Biochemist: The target is a PRC-barrel domain-containing protein from Aerosakkonema funiforme: MAFLRIDEFYPNYRKKLFGGDDIKGLAVYASGTDREIGIVLDALVDWDGRFQYLVIDTSSWGFAKKVLLPINSCLVDYEERRVYADGINKQKIQYLPDYYSTEQVDEDYEEQVRLIYEMQDANYLLAEQKQTISYHH

The starting nanobody, numbered sequentially along its chain, is: EVQLVESGGGLVQAGGSLRLSCAASGSIINVRMMGWYRQAPGKQRVVVASILGDDYALYSNSVKGRFTISRDNAKNTVYLQMNSLKPEDTAVYYCWLLKNPRRKYWGQGTQVTVSS

The predicted pose of the binder on its target:
Amino acid sequence: MAFLRIDEFYPNYRKKLFGGDDIKGLAVYASGTDREIGIVLDALVDWDGRFQYLVIDTSSWGFAKKVLLPINSCLVDYEERRVYADGINKQKIQYLPDYYSTEQVDEDYEEQVRLIYEMQDANYLLAEQKQTISYHH
Amino acid sequence: EVQLVESGGGLVQAGGSLRLSCAASGSIINVRMMGWYRQAPGKQRVVVASILGDDYALYSNSVKGRFTISRDNAKNTVYLQMNSLKPEDTAVYYCWLLKNPRRKYWGQGTQVTVSS
């Protein structure tokens, strides 16, 4: 078992980690587009209590599924009560594996998730070049 | 249960091109994720390119704009067109596909060597 739900590791995590704020319920937006893709339902931590994934309900985006968002692929903004997710769009969500429980999240599952979030599509790169001053060859 | 056989590797000068092929022993029409990894000497295997569904291609930053992944369902084959090759692209290239969330299949690999 590589992961625990945040409540299982820290039953009082809101008091200890967030001063009463909660990561659950934060709206999730696709970075660079200001488009809401879902809501945080849960967080998964490793055995040291480090955040590894957020569990996202994608119903507001039109999918009947929960998916994992790697913490390294997002920025959590508690002041604005938002999570900004990098490397995700509506097309990619349909290829993310469904999340049901922590027992499901093995090395192959994680690799599928990493592949989706970390790799670039042709349309994403072109849109990024139009919106940001960056140089790629 | 599914066998993948890579071909098309070899020695090429920097700036050159190669096309890798990966032939599957069975139908790939319902396979939703396929791709290529590579492993350079002494390094970990890393993802290079993936194709989701029939035509949604994803690439690592290191190969974006130089490599193109495609699939031919009639031939049960996945391709990797590699252009503008660099010495840093030298590696064993492995084809893979995912029949379902828990069954990933790998090929034996094909060597690509890019000389400066």

Structural biologist: All structures and binding effects here are computed predictions, not measurements.

Biochemist: How does the nanobody variant L58R/Y59W rate: helpful, harmful or neutral?

Structural biologist: Very harmful, by prediction. In CDR2, Leu58 rests against the target's Lys92 and Met119 through Asp121, while Tyr59 pairs backbones with target Gln120. The variant has no reliable pose. Added charge or bulk may disturb that fit, but neither swap is tested alone.

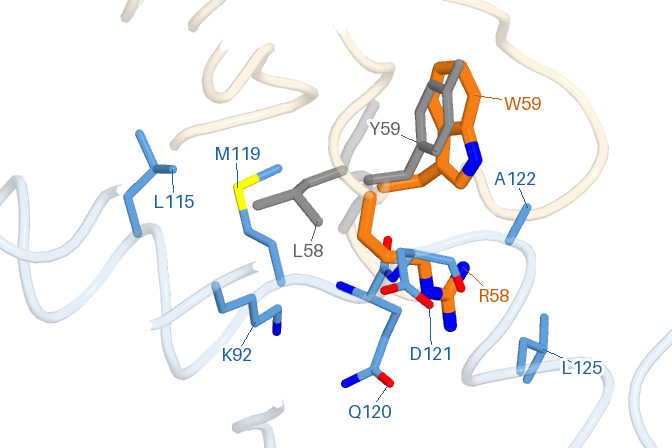
L58R/Y59W overlaid on the earlier pose near target Lys92, Met119 and Gln120, with old side chains gray, new ones orange and target residues blue. These views use one predicted model apiece and draw its polar contacts as dashes; only those that persist from model to model count as bonds in the text.

Biochemist: Is it true that G53L/Y59F would leave binding unaffected?

Structural biologist: Yes, predicted binding is essentially unchanged, so the starting design stays. Leu53, like glycine, only grazes target Tyr95. Phe59 keeps the backbone hydrogen bond to target Gln120, which needs no side-chain hydroxyl. Nearby packing is reshuffled without apparent benefit.

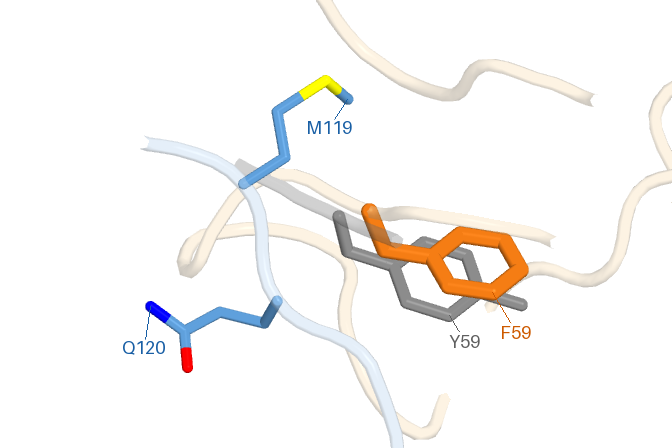
Y59F beside target Met119 and Gln120.

Biochemist: Would R32N/R102S help or hurt the interaction?

Structural biologist: It is predicted to help, and becomes the working design. In CDR1, Asn32 gives up most of arginine's contact with target Tyr95; in CDR3, Ser102 loses a salt bridge to target Asp106. Those losses don't explain the gain. New packing may contribute, as binder Met33 and Val47 reach target Ile116 and Leu115, respectively.

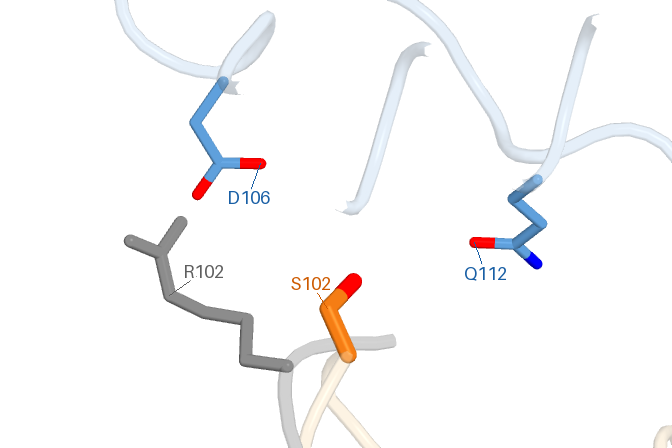
R102S with target Asp106 and Gln112.

Biochemist: Rate A57L/K104L: helps, hurts or neutral?

Structural biologist: It hurts badly in the model, leaving no dependable pose. Ala57 only brushes the target loop around Ala122, but Lys104 forms a salt bridge with target Glu111, which leucine cannot do. Either the larger residue at 57 or a greasy one beside that acid could be responsible.

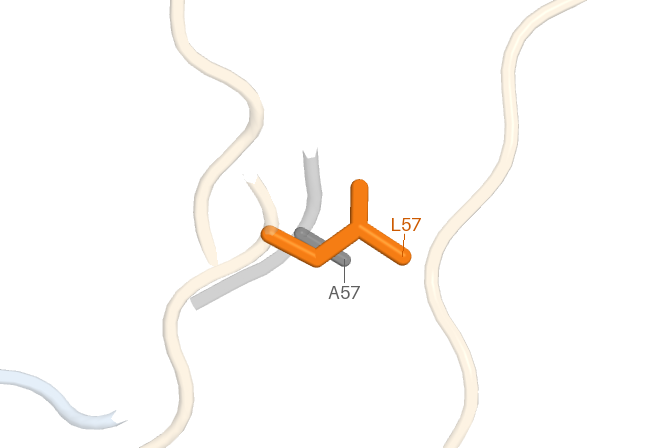
A57L overlaid on the earlier pose, with no target residue close enough to draw.

Biochemist: Would binding be unaffected by N32D/Y56F?

Structural biologist: No, it is expected to drop. Asp32 contacts target Tyr95 more fully than asparagine does. Phe56 retains tyrosine's packing against target Gln91, Lys92, Tyr95 and Asp121, but loses the hydrogen bond to Asp121. That suggests the hydroxyl matters, although the new charge at 32 may also cost something.

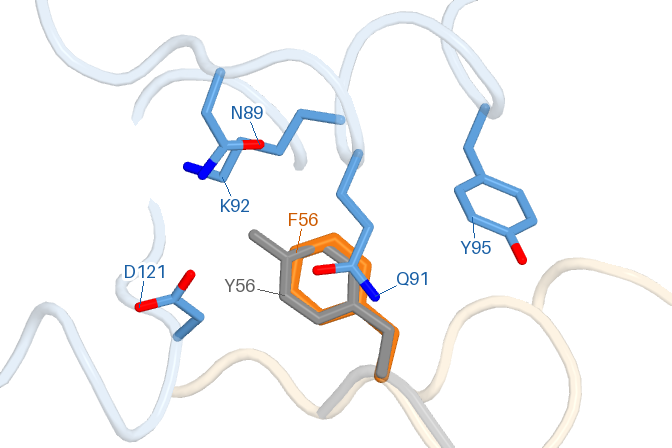
Y56F among target Gln91, Lys92, Tyr95 and Asp121.

Biochemist: Does M33L/Y56E help or hurt?

Structural biologist: It hurts predicted binding severely, and the variant can't be placed with confidence. Met33 lies against the target helix at Gln112, Leu115 and Ile116, where branched leucine may fit differently. Glu56 would replace an aromatic ring with a negative charge near target Asp121, plausibly repelling it.

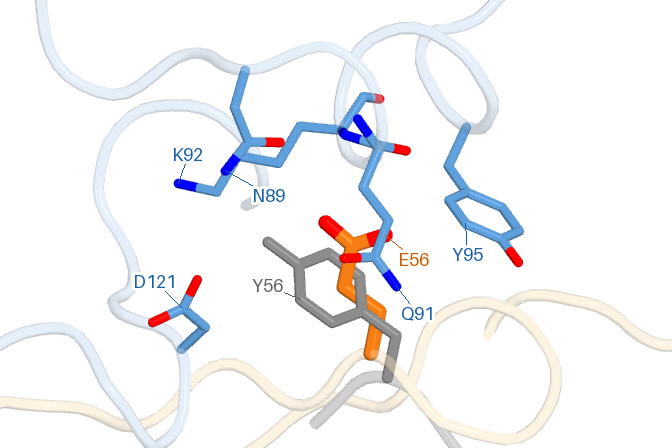
Y56E overlaid on the earlier pose near target Gln91, Lys92, Tyr95 and Asp121.

Biochemist: How would you rate Y59D/K104S?

Structural biologist: It helps, by prediction, and both swaps join the working design. Asp59 keeps the backbone pairing with target Gln120, adds hydrogen bonds to Gln120 and Tyr124, and touches Ala122. Ser104 trades the salt bridge with target Glu111 for hydrogen bonds to target Asp108. Binder Ala57 also gains a backbone bond with target Ala122. Short polar residues seem to suit these spots, though the credit can't be divided.

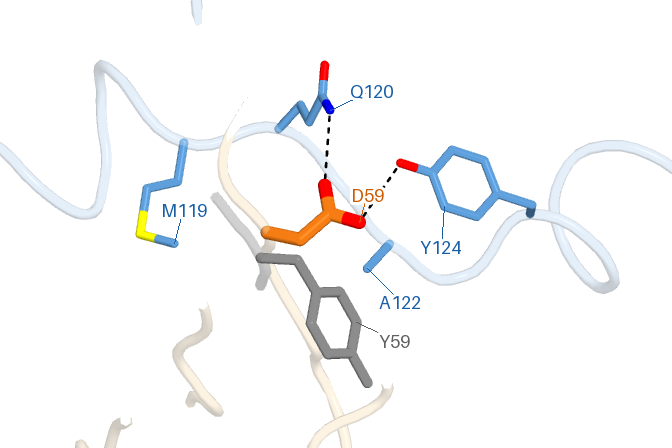
Y59D with target Met119, Gln120, Ala122 and Tyr124.

Biochemist: Is it true that N32D/A57Q would make no difference?

Structural biologist: No, computed binding falls sharply, and no trustworthy pose emerges. Asn32 only skims target Tyr95, while Ala57 bonds backbone to backbone with target Ala122. Glutamine might upset that pairing, but Asp32 appears in an earlier losing variant too, so the cause stays open.

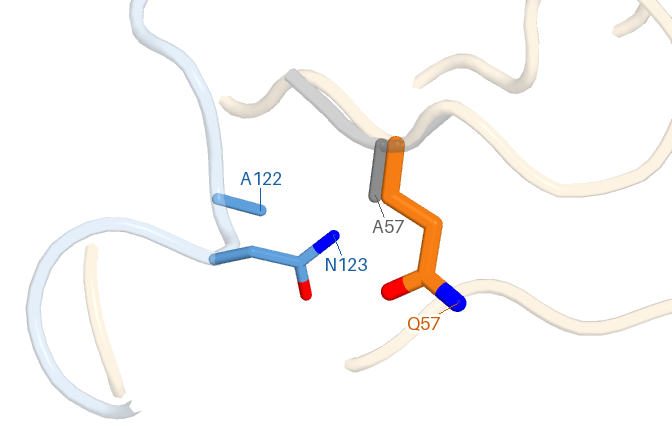
A57Q beside target Ala122 and Asn123.

Biochemist: Would Y56T/S102Y help or hurt?

Structural biologist: Hurt, and heavily, in the prediction. Tyr56 hydrogen-bonds to target Asn89 and Asp121 as well as packing its ring, and threonine is probably too short to do the same. Tyr102 adds bulk where serine hardly meets target Asp108. Without a credible pose, the new contacts are unknown.

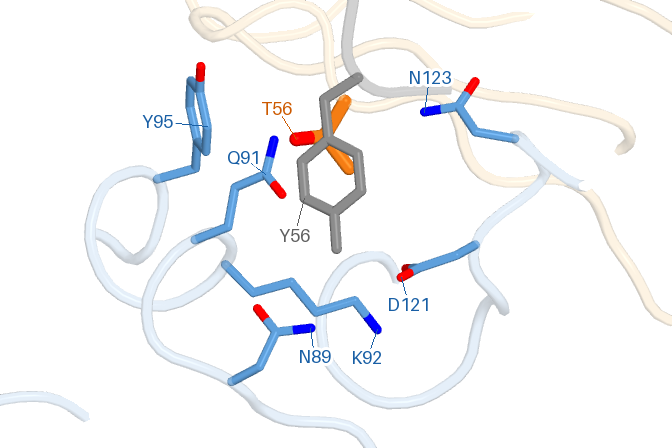
Y56T overlaid on the earlier pose near target Asn89, Tyr95 and Asp121.

Biochemist: Is L58N/D59E helpful, harmful or neutral?

Structural biologist: Strongly harmful to modelled binding, again with an uncertain pose. Leu58 sits against target Met119 and Gln120, and asparagine would offer less hydrophobic surface. Glu59 keeps aspartate's charge, but its extra length could misalign the bonds to target Gln120 and Tyr124. Either might explain it.

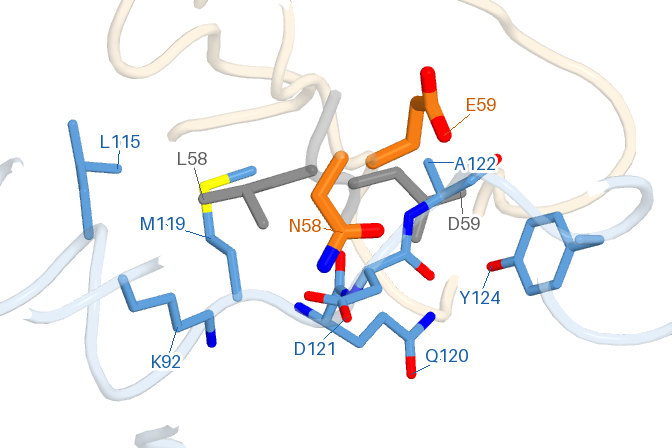
L58N/D59E overlaid on the earlier pose near target Met119, Gln120 and Tyr124.

Biochemist: Would S50V/L98T leave binding as it is?

Structural biologist: No, it is expected to rise, and the working design takes both swaps. Ser50 contacts target Met119, whereas Val50 covers Leu115 as well. Thr98 preserves leucine's packing against target Gln112 and adds a hydrogen bond to it. Each plausibly matches its surroundings better, one hydrophobic and one polar, even though binder Asp59 loses its extra bond to target Gln120.

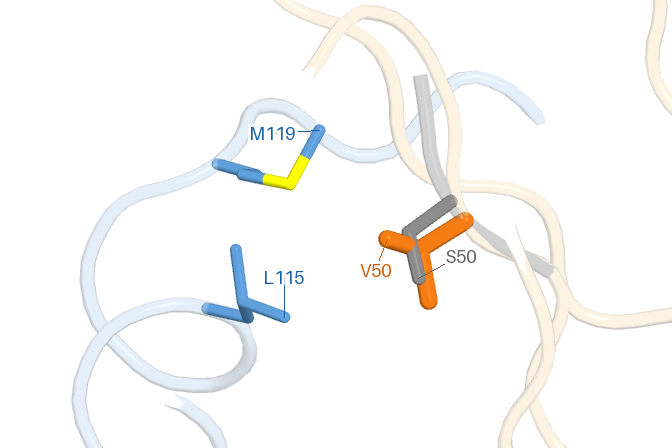
S50V beside target Leu115 and Met119.

Biochemist: Does G53S/S104L help or hurt the interaction?

Structural biologist: It hurts greatly in the model. Ser53 turns a faint contact with target Tyr95 into a backbone hydrogen bond. Leu104 meets target Asp108 through packing and a backbone bond, but lacks serine's hydroxyl. Elsewhere, binder Val50 loses target Leu115, and binder Tyr56 its bond to target Asn89. Leucine may suit the acidic patch poorly, though these contacts don't clearly explain so large a drop.

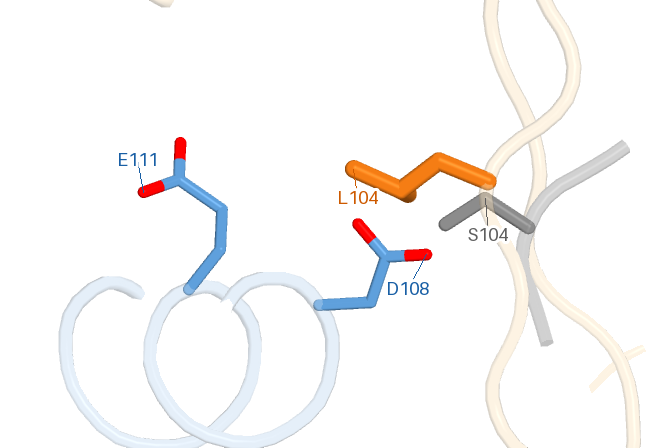
S104L with target Asp108 and Glu111.

Biochemist: What is your rating for Y56K/A57Y?

Structural biologist: Predicted binding is far worse. Lys56 forms a salt bridge with target Asp121 but loses tyrosine's contacts with Asn89 and Lys92. Tyr57 keeps the backbone bond to target Ala122 and adds packing there. The pose shifts, and binder Thr98 loses its bond to target Gln112. Apparently a new charge pair can't make up for the altered fit.

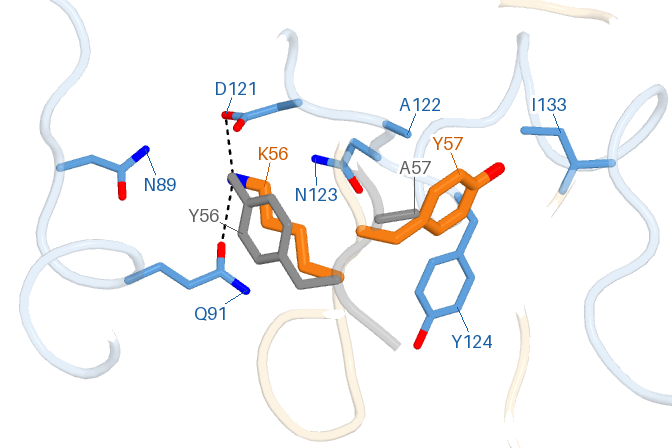
Y56K/A57Y among target Asn89, Gln91, Asp121 and Ala122.

Biochemist: Is it true that Y56L/S104L would leave binding unaffected?

Structural biologist: No, computed binding drops. Leu56 lies against target Gln91, Lys92 and Tyr95, but cannot make tyrosine's hydrogen bonds to Asn89 and Asp121. Leu104 again replaces serine against target Asp108, with a backbone bond. Both swaps remove a hydroxyl beside an acid, so both may contribute.

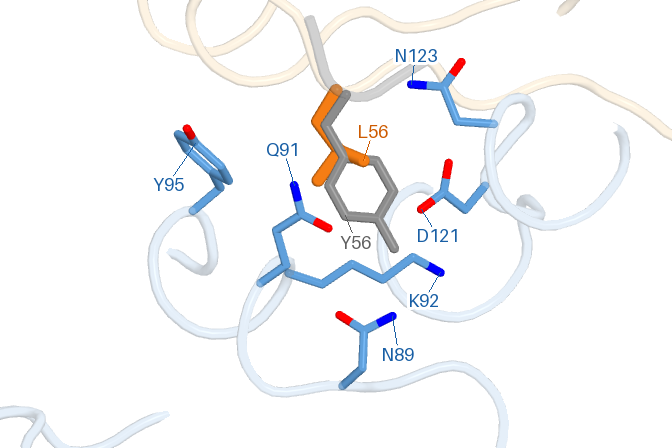
Y56L among target Asn89, Gln91, Lys92, Tyr95 and Asp121.

Biochemist: Would Y56T/D59H help or hurt?

Structural biologist: It is predicted to hurt a great deal. Thr56 hydrogen-bonds to target Gln91 but gives up tyrosine's packing and its bonds to Asn89 and Asp121. His59 retains the backbone pairing with target Gln120, while binder Asn61 loses its bond to that residue. The missing ring is a likely cause, though histidine may share the blame.

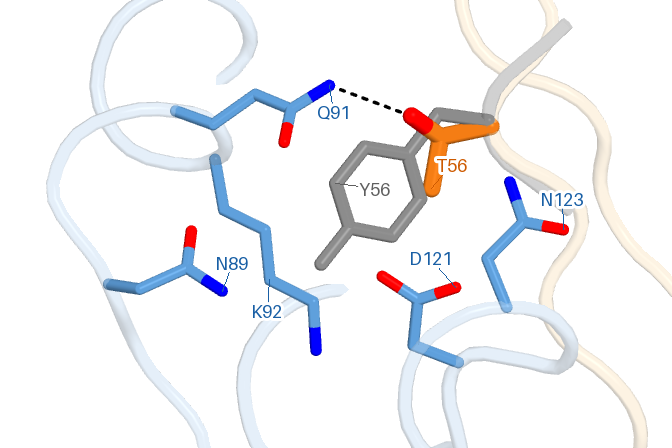
Y56T with target Asn89, Gln91, Lys92 and Asp121.

Biochemist: Which design comes out best overall?

Structural biologist: The one carrying R32N/S50V/Y59D/L98T/R102S/K104S. It has a confidently modelled interface and is predicted to bind far better than the start.

Its sequence is: EVQLVESGGGLVQAGGSLRLSCAASGSIINVNMMGWYRQAPGKQRVVVAVILGDDYALDSNSVKGRFTISRDNAKNTVYLQMNSLKPEDTAVYYCWLTKNPSRSYWGQGTQVTVSS

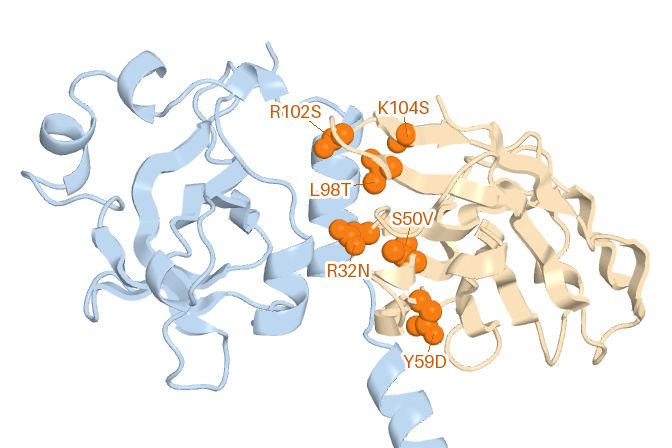
The whole final complex, with the target pale blue, the binder pale orange and side chains that differ from the start as orange spheres.

Biochemist: So what does this target want from a binder?

Structural biologist: The predictions favor hydrophobic cover for target Leu115, Ile116 and Met119, supplied by binder Met33, Val47, Val50, Leu52, Leu58 and Trp96. Along that helix, they favor hydroxyl-bearing partners: binder Ser104, Tyr37 and Thr98 for target Asp108, Glu111 and Gln112, respectively.

In CDR2, they favor Tyr56, with both ring and hydroxyl, and backbone pairing from Ala57 and Asp59 to the target loop at Ala122 and Gln120. Smaller neutral residues at binder positions 32 and 102 together fare better than arginines.

They argue against replacing Tyr56, enlarging Ala57, making Leu58 polar or putting leucine at 104. Every swap comes paired with another, so each single-position preference remains an inference.